# Fitting a helical minibinder to the ribonuclease VapC

The binder covers a mostly helical patch of the bacterial ribonuclease VapC, where nonpolar side chains lie among polar and charged ones, with loops alongside. It is an 83-residue minibinder that makes contact mainly through its third helix. All structures and binding outcomes here are computed predictions, and none is measured in an assay.

Target sequence: MECDEVIVIDTHVAIWLTTENPRLGIRSRTICEQALNDGELAISAISFWEMAMLTAKGRLGAATSPAQHRRVIIDGGAQELPVSGDIAILGAEIDGLPGDPADRLIAATAIHHNATLLTADRALLSWDNPLRRQDAAR

Starting binder: MTPHQRTSAELWAIVVGMDDSEAGIPLAKATLRRIRRLIREMEASGDDSDDTRDYYTFLRFMAYSLRMRIRRLKKEAAAARAA

Folding the sequences together gives this model.
Amino acid sequence: MECDEVIVIDTHVAIWLTTENPRLGIRSRTICEQALNDGELAISAISFWEMAMLTAKGRLGAATSPAQHRRVIIDGGAQELPVSGDIAILGAEIDGLPGDPADRLIAATAIHHNATLLTADRALLSWDNPLRRQDAAR
Amino acid sequence: MTPHQRTSAELWAIVVGMDDSEAGIPLAKATLRRIRRLIREMEASGDDSDDTRDYYTFLRFMAYSLRMRIRRLKKEAAAARAA
Repeated sequence: MECDEVIVIDTHVAIWLTTENPRLGIRSRTICEQALNDGELAISAISFWEMAMLTAKGRLGAATSPAQHRRVIIDGGAQELPVSGDIAILGAEIDGLPGDPADRLIAATAIHHNATLLTADRALLSWDNPLRRQDAAR
Repeated sequence: MTPHQRTSAELWAIVVGMDDSEAGIPLAKATLRRIRRLIREMEASGDDSDDTRDYYTFLRFMAYSLRMRIRRLKKEAAAARAA
């Protein structure tokens, strides 16, 4: 029986999903679509901060804005998960993961909510931790 | 603003103002058909400027938005009838 598990997507997965970018693999797109239907797709609020930082650095591109991405993801049925104090502390205390704050907070969000993290980031995928993960490229 | 940027702004305004119930599905479908036509026209043109690539990305983004909205609204309408 398939689990009633929340799927947390990272920032790049969110961008790929909403722009129909083929870097999001076919299996992962099906997972996202089913999770949206079941009310089980989630994104950390920190992902929108990360999109805004990418925009400021000229790396998100000019076609879409962080506010537009947020509107579309929420309108599609995804949950936005806040960065609570517990998540912030957990993100800072995580062991064995590179020091990028956004990655740490997204991982902590997934752990806190007992979710599966959908990511293509090699460090997150290879991380020695019980967190369930799916490779977004597949 | 370029003509593509103007069209993008118009499409976004339509989506923002769209009825978020079953009543909005016809406009969502009509808008999606318009976007698909615009994509085909761009692909036929062969233009690969930055403006055109940005526009193509935005059109695909809008198509995604409308498909997911239609899917959600149909599901909500079906659930309401079953209740």

Each candidate is made from the best design so far, the current lead, and compared with it. Mutations carry forward only when a candidate takes the lead.

## 1. Y64F

Binder Tyr64, in helix 3, rests against target Leu17, Thr18, Glu20 and Val72. Against the starting design, Y64F is predicted to give a far better binder, which becomes the current lead.

Phe64 keeps those neighbors and adds target Leu36. Binder Met68 now meets target Glu33 and Leu36, and binder Val16 reaches target Arg71, although binder Arg60 loses a hydrogen bond. Removing the hydroxyl probably lets the ring settle into a largely nonpolar site.

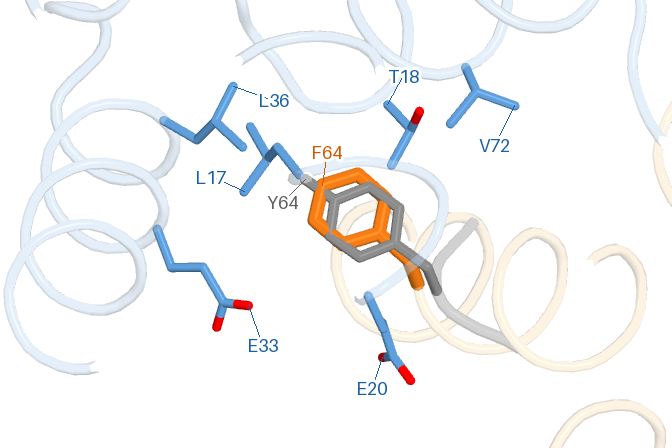
Y64F is shown with the old side chain gray, the new one orange, and target residues including Leu17, Leu36 and Val72 blue. In every panel, a dashed line is a polar contact in that particular model; the text goes by what most predictions agree on, which may be fewer bonds.

## 2. D54W and M68H

In helix 3, binder Asp54 grazes target Ala62 and Ala63, while Met68 lies against target Glu33 and Leu36. For the D54W and M68H variant, the modelled interface binds far worse.

Trp54 hydrogen bonds to the target Ala62 backbone and His68 to target Glu33, but Phe64 loses target Glu20. Either bulk at 54 or polarity at 68 could be responsible.

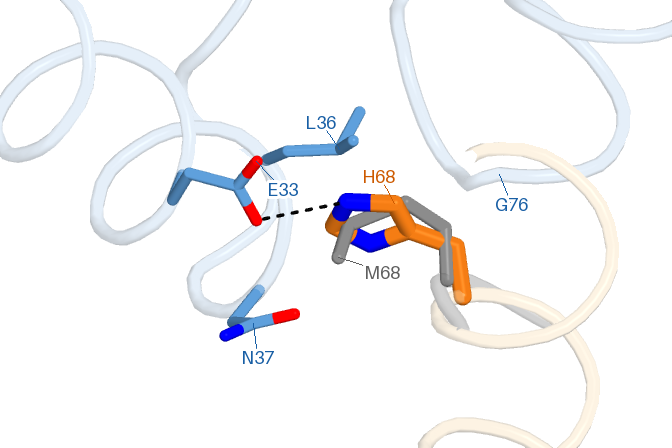
M68H appears beside target Glu33, Leu36 and Asn37.

## 3. D54W and F58D

Binder Asp54 skims the target loop at Ala62 and Ala63, and Phe58, a turn along, leans on that same Ala63. The binder bearing D54W and F58D is expected to stick far worse than the current lead.

Trp54 meets target Arg59 and Asp58 still touches Ala63, but binder Trp12 and Val16 both lose target Arg71. The pair may shift the binder enough to loosen helix 1.

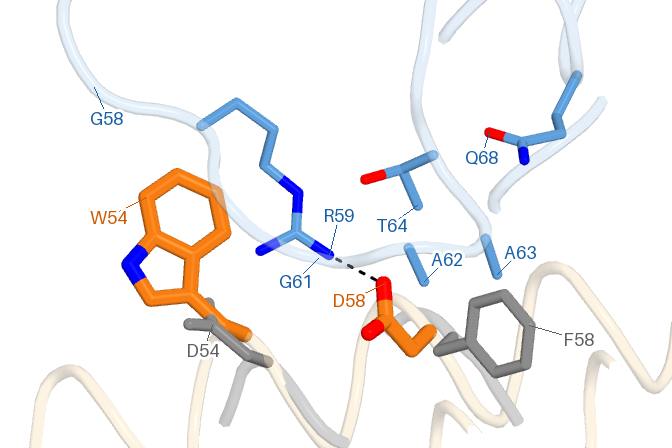
F58D and D54W appear with target Arg59, Ala62 and Ala63.

## 4. F61D

Binder Phe61, midway along helix 3, nestles among target Thr18, Thr19, Thr64, Gln68, His69 and Val72. In this binder, F61D sharply reduces predicted binding.

No reliable bound arrangement emerges. Aspartate probably leaves the ring's space unfilled and brings a charge that is costly to bury.

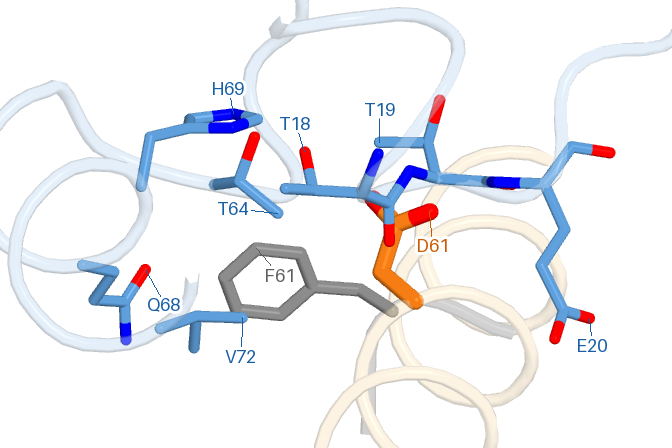
F61D is laid onto the earlier design's pose among target Thr18, Gln68, His69 and Val72.

## 5. R60D and F61R

Binder Arg60 forms a salt bridge with target Glu20, next to the site filled by binder Phe61. Against the current lead, R60D with F61R is predicted to leave a much poorer binder.

The complex is too uncertain for contacts to be read. Asp60 may repel Glu20, and arginine is probably a poor substitute for a nonpolar ring, but the effects cannot be separated.

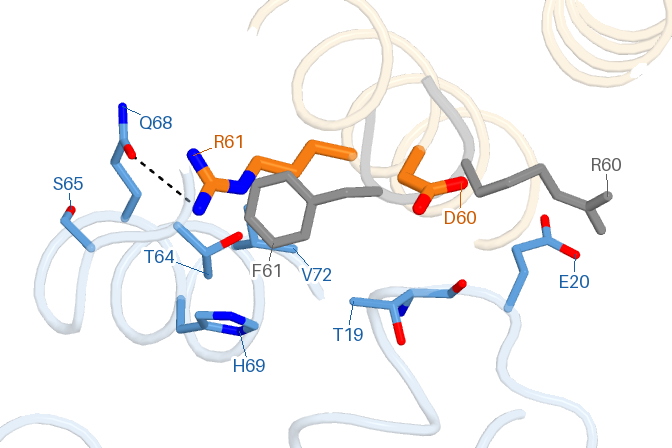
F61R and R60D appear with target Glu20, Gln68 and His69.

## 6. F64L

Binder Phe64 touches target Leu17, Thr18, Glu20, Leu36 and Val72. For the F64L variant, computed binding is far worse.

The binder cannot be placed with confidence. Since leucine is also nonpolar, the site seems to need the reach or flat face of a ring.

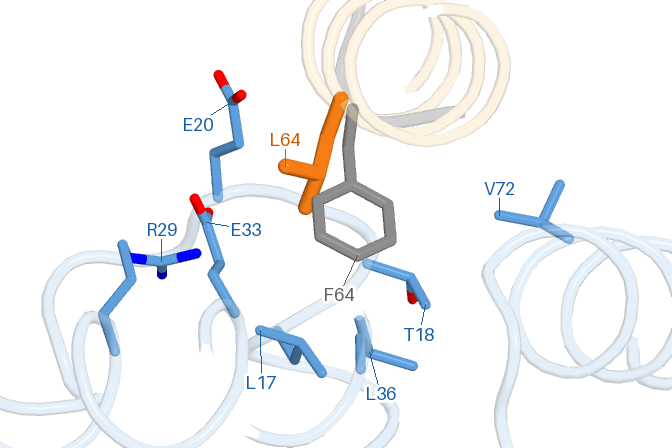
F64L is superimposed on the earlier design's pose near target Leu17, Leu36 and Val72.

## 7. S65D

Binder Ser65, in helix 3, sits against target Val72. The candidate bearing S65D is predicted to stick about as well as the current lead and is not kept.

Asp65 still touches Val72, while Phe64 loses target Leu36. A short side chain appears tolerable here even when charged.

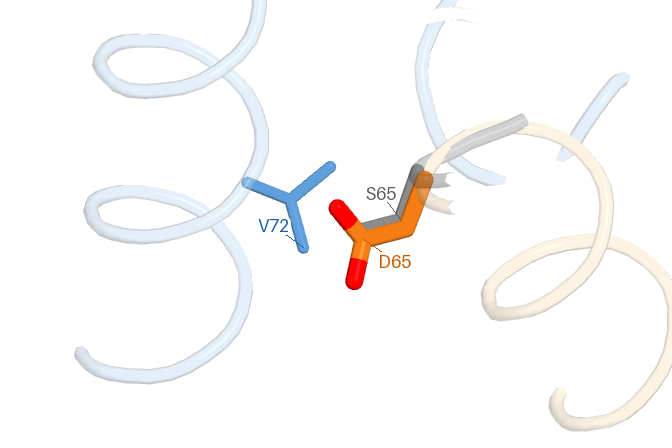
S65D appears beside target Val72.

## 8. S65I

Isoleucine now replaces binder Ser65 at its contact with target Val72. In this binder, S65I greatly reduces modelled binding.

The prediction offers no dependable docking. A bulky, branched side chain may hold helix 3 away from the target, outweighing any benefit from pairing nonpolar groups.

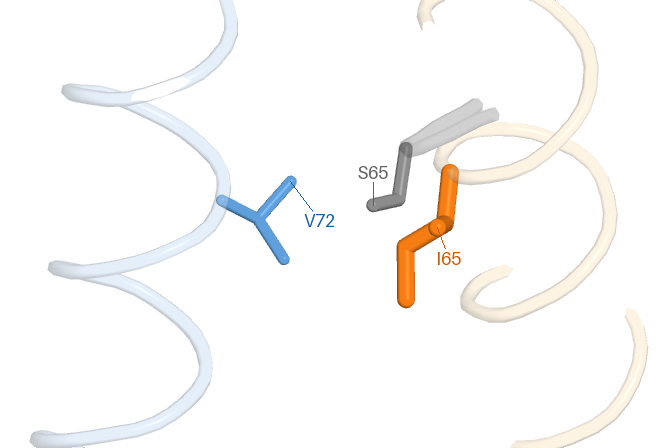
S65I is shown with target Val72.

## 9. F61N

The ring of binder Phe61 spans the space from target Thr18 and Thr19 to Gln68, His69 and Val72. Against the current lead, F61N is predicted to make a far poorer binder.

Asn61 hydrogen bonds to target Gln68 and the Thr18 backbone but no longer reaches Thr19, His69 or Val72. Polar bonds apparently cannot repay the lost packing, perhaps because water offers similar bonds before the proteins meet.

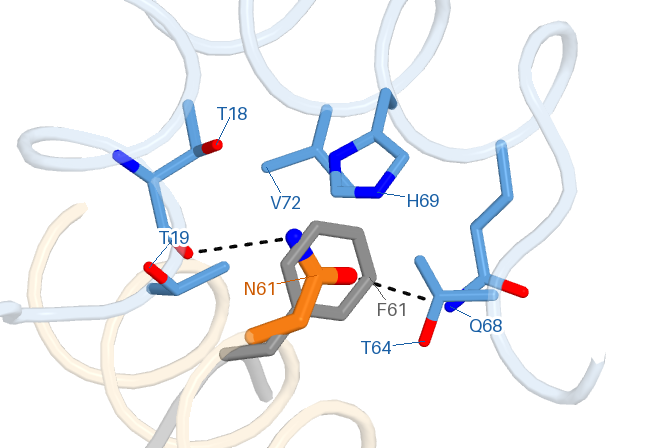
F61N appears among target Thr18, Thr64, Gln68 and Val72.

## 10. A63R and S65A

In helix 3, binder Ala63 only brushes target Glu20, and Ser65 contacts target Val72. For the A63R and S65A variant, the interface is predicted to bind better, and both mutations enter the current lead.

Arg63 takes over the salt bridge to Glu20 from binder Arg60, and Phe64 gains a backbone hydrogen bond with that glutamate. Ala65 stays against Val72. The gain could reflect a better-placed charge, a snug nonpolar contact, or both.

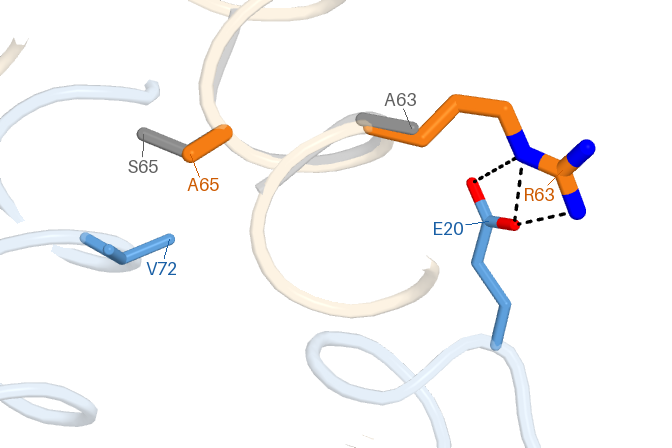
A63R and S65A appear with target Glu20 and Val72.

## 11. I35V

Binder Ile35, in helix 2, makes no lasting contact with the target. The binder bearing I35V is expected to hold about as well as the current lead, which stays in place.

Val35 also lies off the interface, which probably explains the tolerance. A new hydrogen bond from binder Arg60 to the target Thr19 backbone brings no evident benefit.

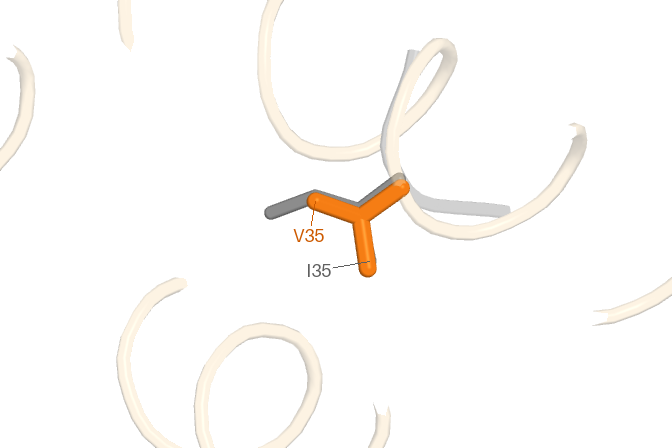
I35V is shown with no target residue near enough to draw.

## 12. F58S and F64N

Binder Phe58 covers target Ala63, and Phe64 occupies the site around target Leu17, Leu36 and Val72. Together, F58S and F64N severely reduce predicted binding.

Ser58 scarcely reaches Ala63. Asn64 hydrogen bonds to the target backbone at Leu17 and Thr18 but gives up Leu36 and Val72. Lost aromatic packing is the likely cost, though each mutation's share is unknown.

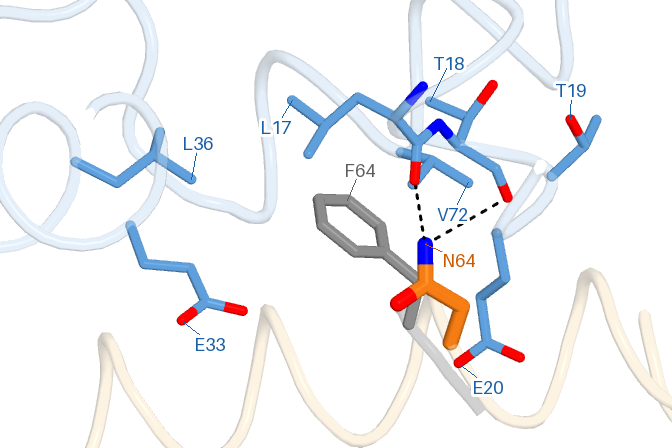
F64N appears with target Leu17, Thr18, Glu20 and Leu36.

## 13. F58V and R71G

Binder Phe58 touches target Ala63, while binder Arg71, late in helix 3, lies against target Asn37. Against the current lead, F58V with R71G is predicted to leave a poorer binder.

Val58 retains Ala63, but Gly71 has no steady partner and binder Phe61 loses target Thr19. Reduced packing or glycine's tendency to loosen a helix may contribute.

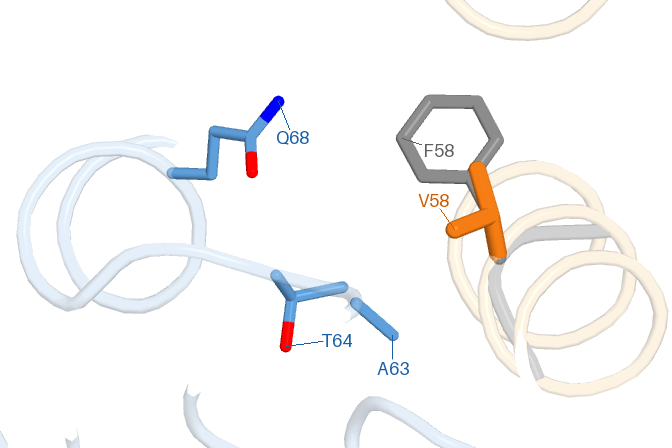
F58V appears near target Ala63, Thr64 and Gln68.

## 14. R69G and R72N

Binder Arg69 pairs with target Asp75 but sits near the like charge of target Arg71, and binder Arg72 hydrogen bonds to the Asp75 backbone. For the R69G and R72N variant, modelled binding is about the same, so the current lead stands.

Gly69 loses both attraction and repulsion, which may cancel. Asn72 bonds to the target backbone at Asp75 and Gly76, apparently preserving the arginine's role.

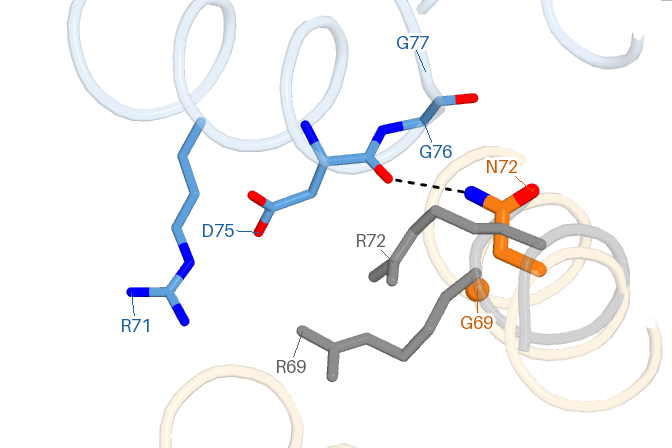
R72N and R69G appear with target Arg71, Asp75 and Gly76.

## 15. D54N

In the current lead, binder Asp54 rests on target Ala63. The candidate bearing D54N is predicted to stick about equally well and is not carried forward.

Asn54 makes the same contact with a similar shape, suggesting that the negative charge matters little.

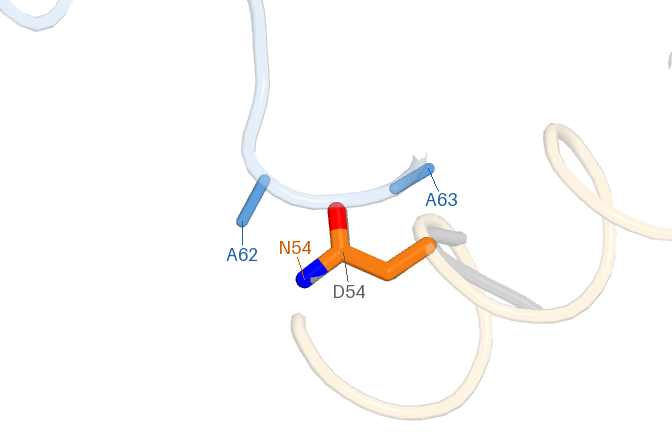
D54N appears beside target Ala62 and Ala63.

## 16. F58W and F64L

Binder Phe58 meets target Ala63, and Phe64 contacts target Leu17, Thr18, Glu20, Leu36 and Val72. In this binder, F58W with F64L strongly reduces computed binding.

Trp58 finds no additional partner, while Leu64 keeps only Thr18 and Glu20. F64L alone is also very damaging in candidate 6, so it may account for much of this loss.

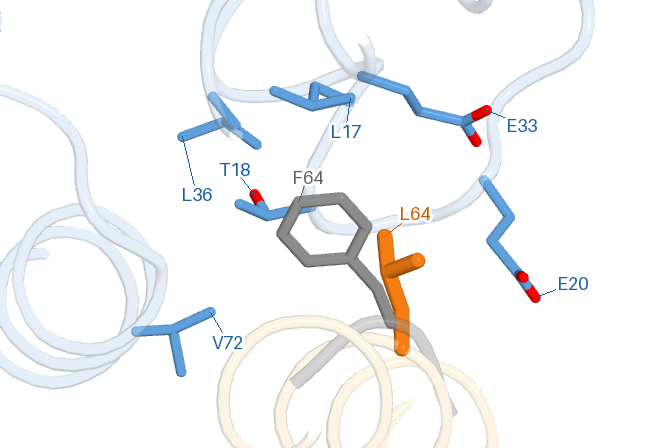
F64L is shown among target Leu17, Thr18, Glu20 and Leu36.

## 17. R36Y and R71Q

Binder Arg36, in helix 2, has no stable target contact, whereas binder Arg71 touches target Asn37. R36Y with R71Q is predicted to leave binding essentially unchanged, and the current lead is retained.

Tyr36 stays off the interface, while Gln71 touches and hydrogen bonds to Asn37. Position 71 therefore seems not to require a charge. Binder Phe61 loses target Thr19 here too, so that loss alone is unlikely to explain candidate 13.

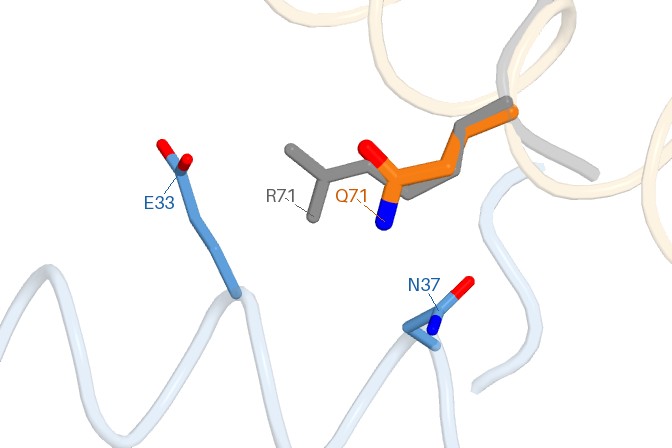
R71Q appears with target Glu33 and Asn37.

## 18. A65L and R69T

Binder Ala65 abuts target Val72, and Arg69 forms a salt bridge with target Asp75 near target Arg71. For the A65L and R69T variant, the interface is expected to bind far worse.

Leu65 still touches Val72, but Thr69 has no steady contact, and binder Phe58 and Phe61 lose target Ala63 and Thr19, respectively. Crowding at 65 would agree with S65I, although a contribution from R69T cannot be excluded.

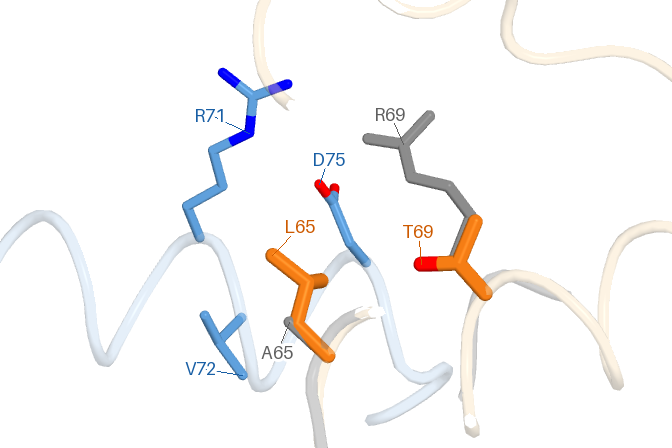
A65L and R69T appear near target Arg71, Val72 and Asp75.

## 19. V15W and I35V

Neither binder Val15, in helix 1, nor Ile35, in helix 2, consistently touches the target. The binder bearing V15W and I35V is predicted to stick better than the current lead and replaces it.

Trp15 reaches target Arg71, Val72 and Asp75, while Val35 remains out of contact. Binder Arg72 gains a salt bridge to Asp75, although binder Asp20 brings a like charge near that aspartate. Since I35V alone is neutral in candidate 11, the tryptophan's added packing is the likely source of the gain.

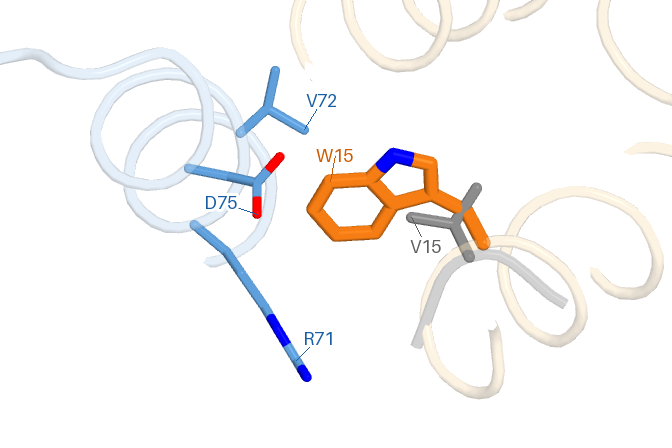
V15W appears against target Arg71, Val72 and Asp75.

## What VapC wants from a binder

The best design is candidate 19, carrying V15W, I35V, A63R, Y64F and S65A. Its interface is modelled with confidence, and its predicted binding is far better than that of the start.

Final binder: MTPHQRTSAELWAIWVGMDDSEAGIPLAKATLRRVRRLIREMEASGDDSDDTRDYYTFLRFMRFALRMRIRRLKKEAAAARAA

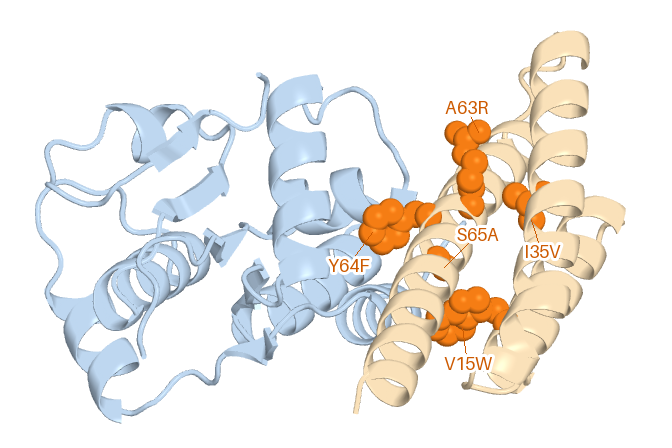
The final complex shows the target in pale blue and the binder in pale orange, with side chains that differ from the start as orange spheres.

The predictions favor phenylalanines at binder positions 61 and 64, bridging target Thr18 and Val72, with a small residue such as alanine at 65. Binder Trp12 and Trp15 extend this packing over target Arg71 and Val72. Around that core, the best design sets arginines against target Glu20, Glu33 and Asp75. Binder Phe58 and Met68 appear worth keeping, though their replacements occur only in paired mutations.

The models tolerate asparagine at binder positions 54 and 72, glutamine at 71, and the changes tried in helix 2. They disfavor polar or charged residues at 61, tyrosine or loss of the ring at 64, bulk at 65, and both combinations containing Trp54. Above all, they argue against trading the central aromatic packing for hydrogen bonds.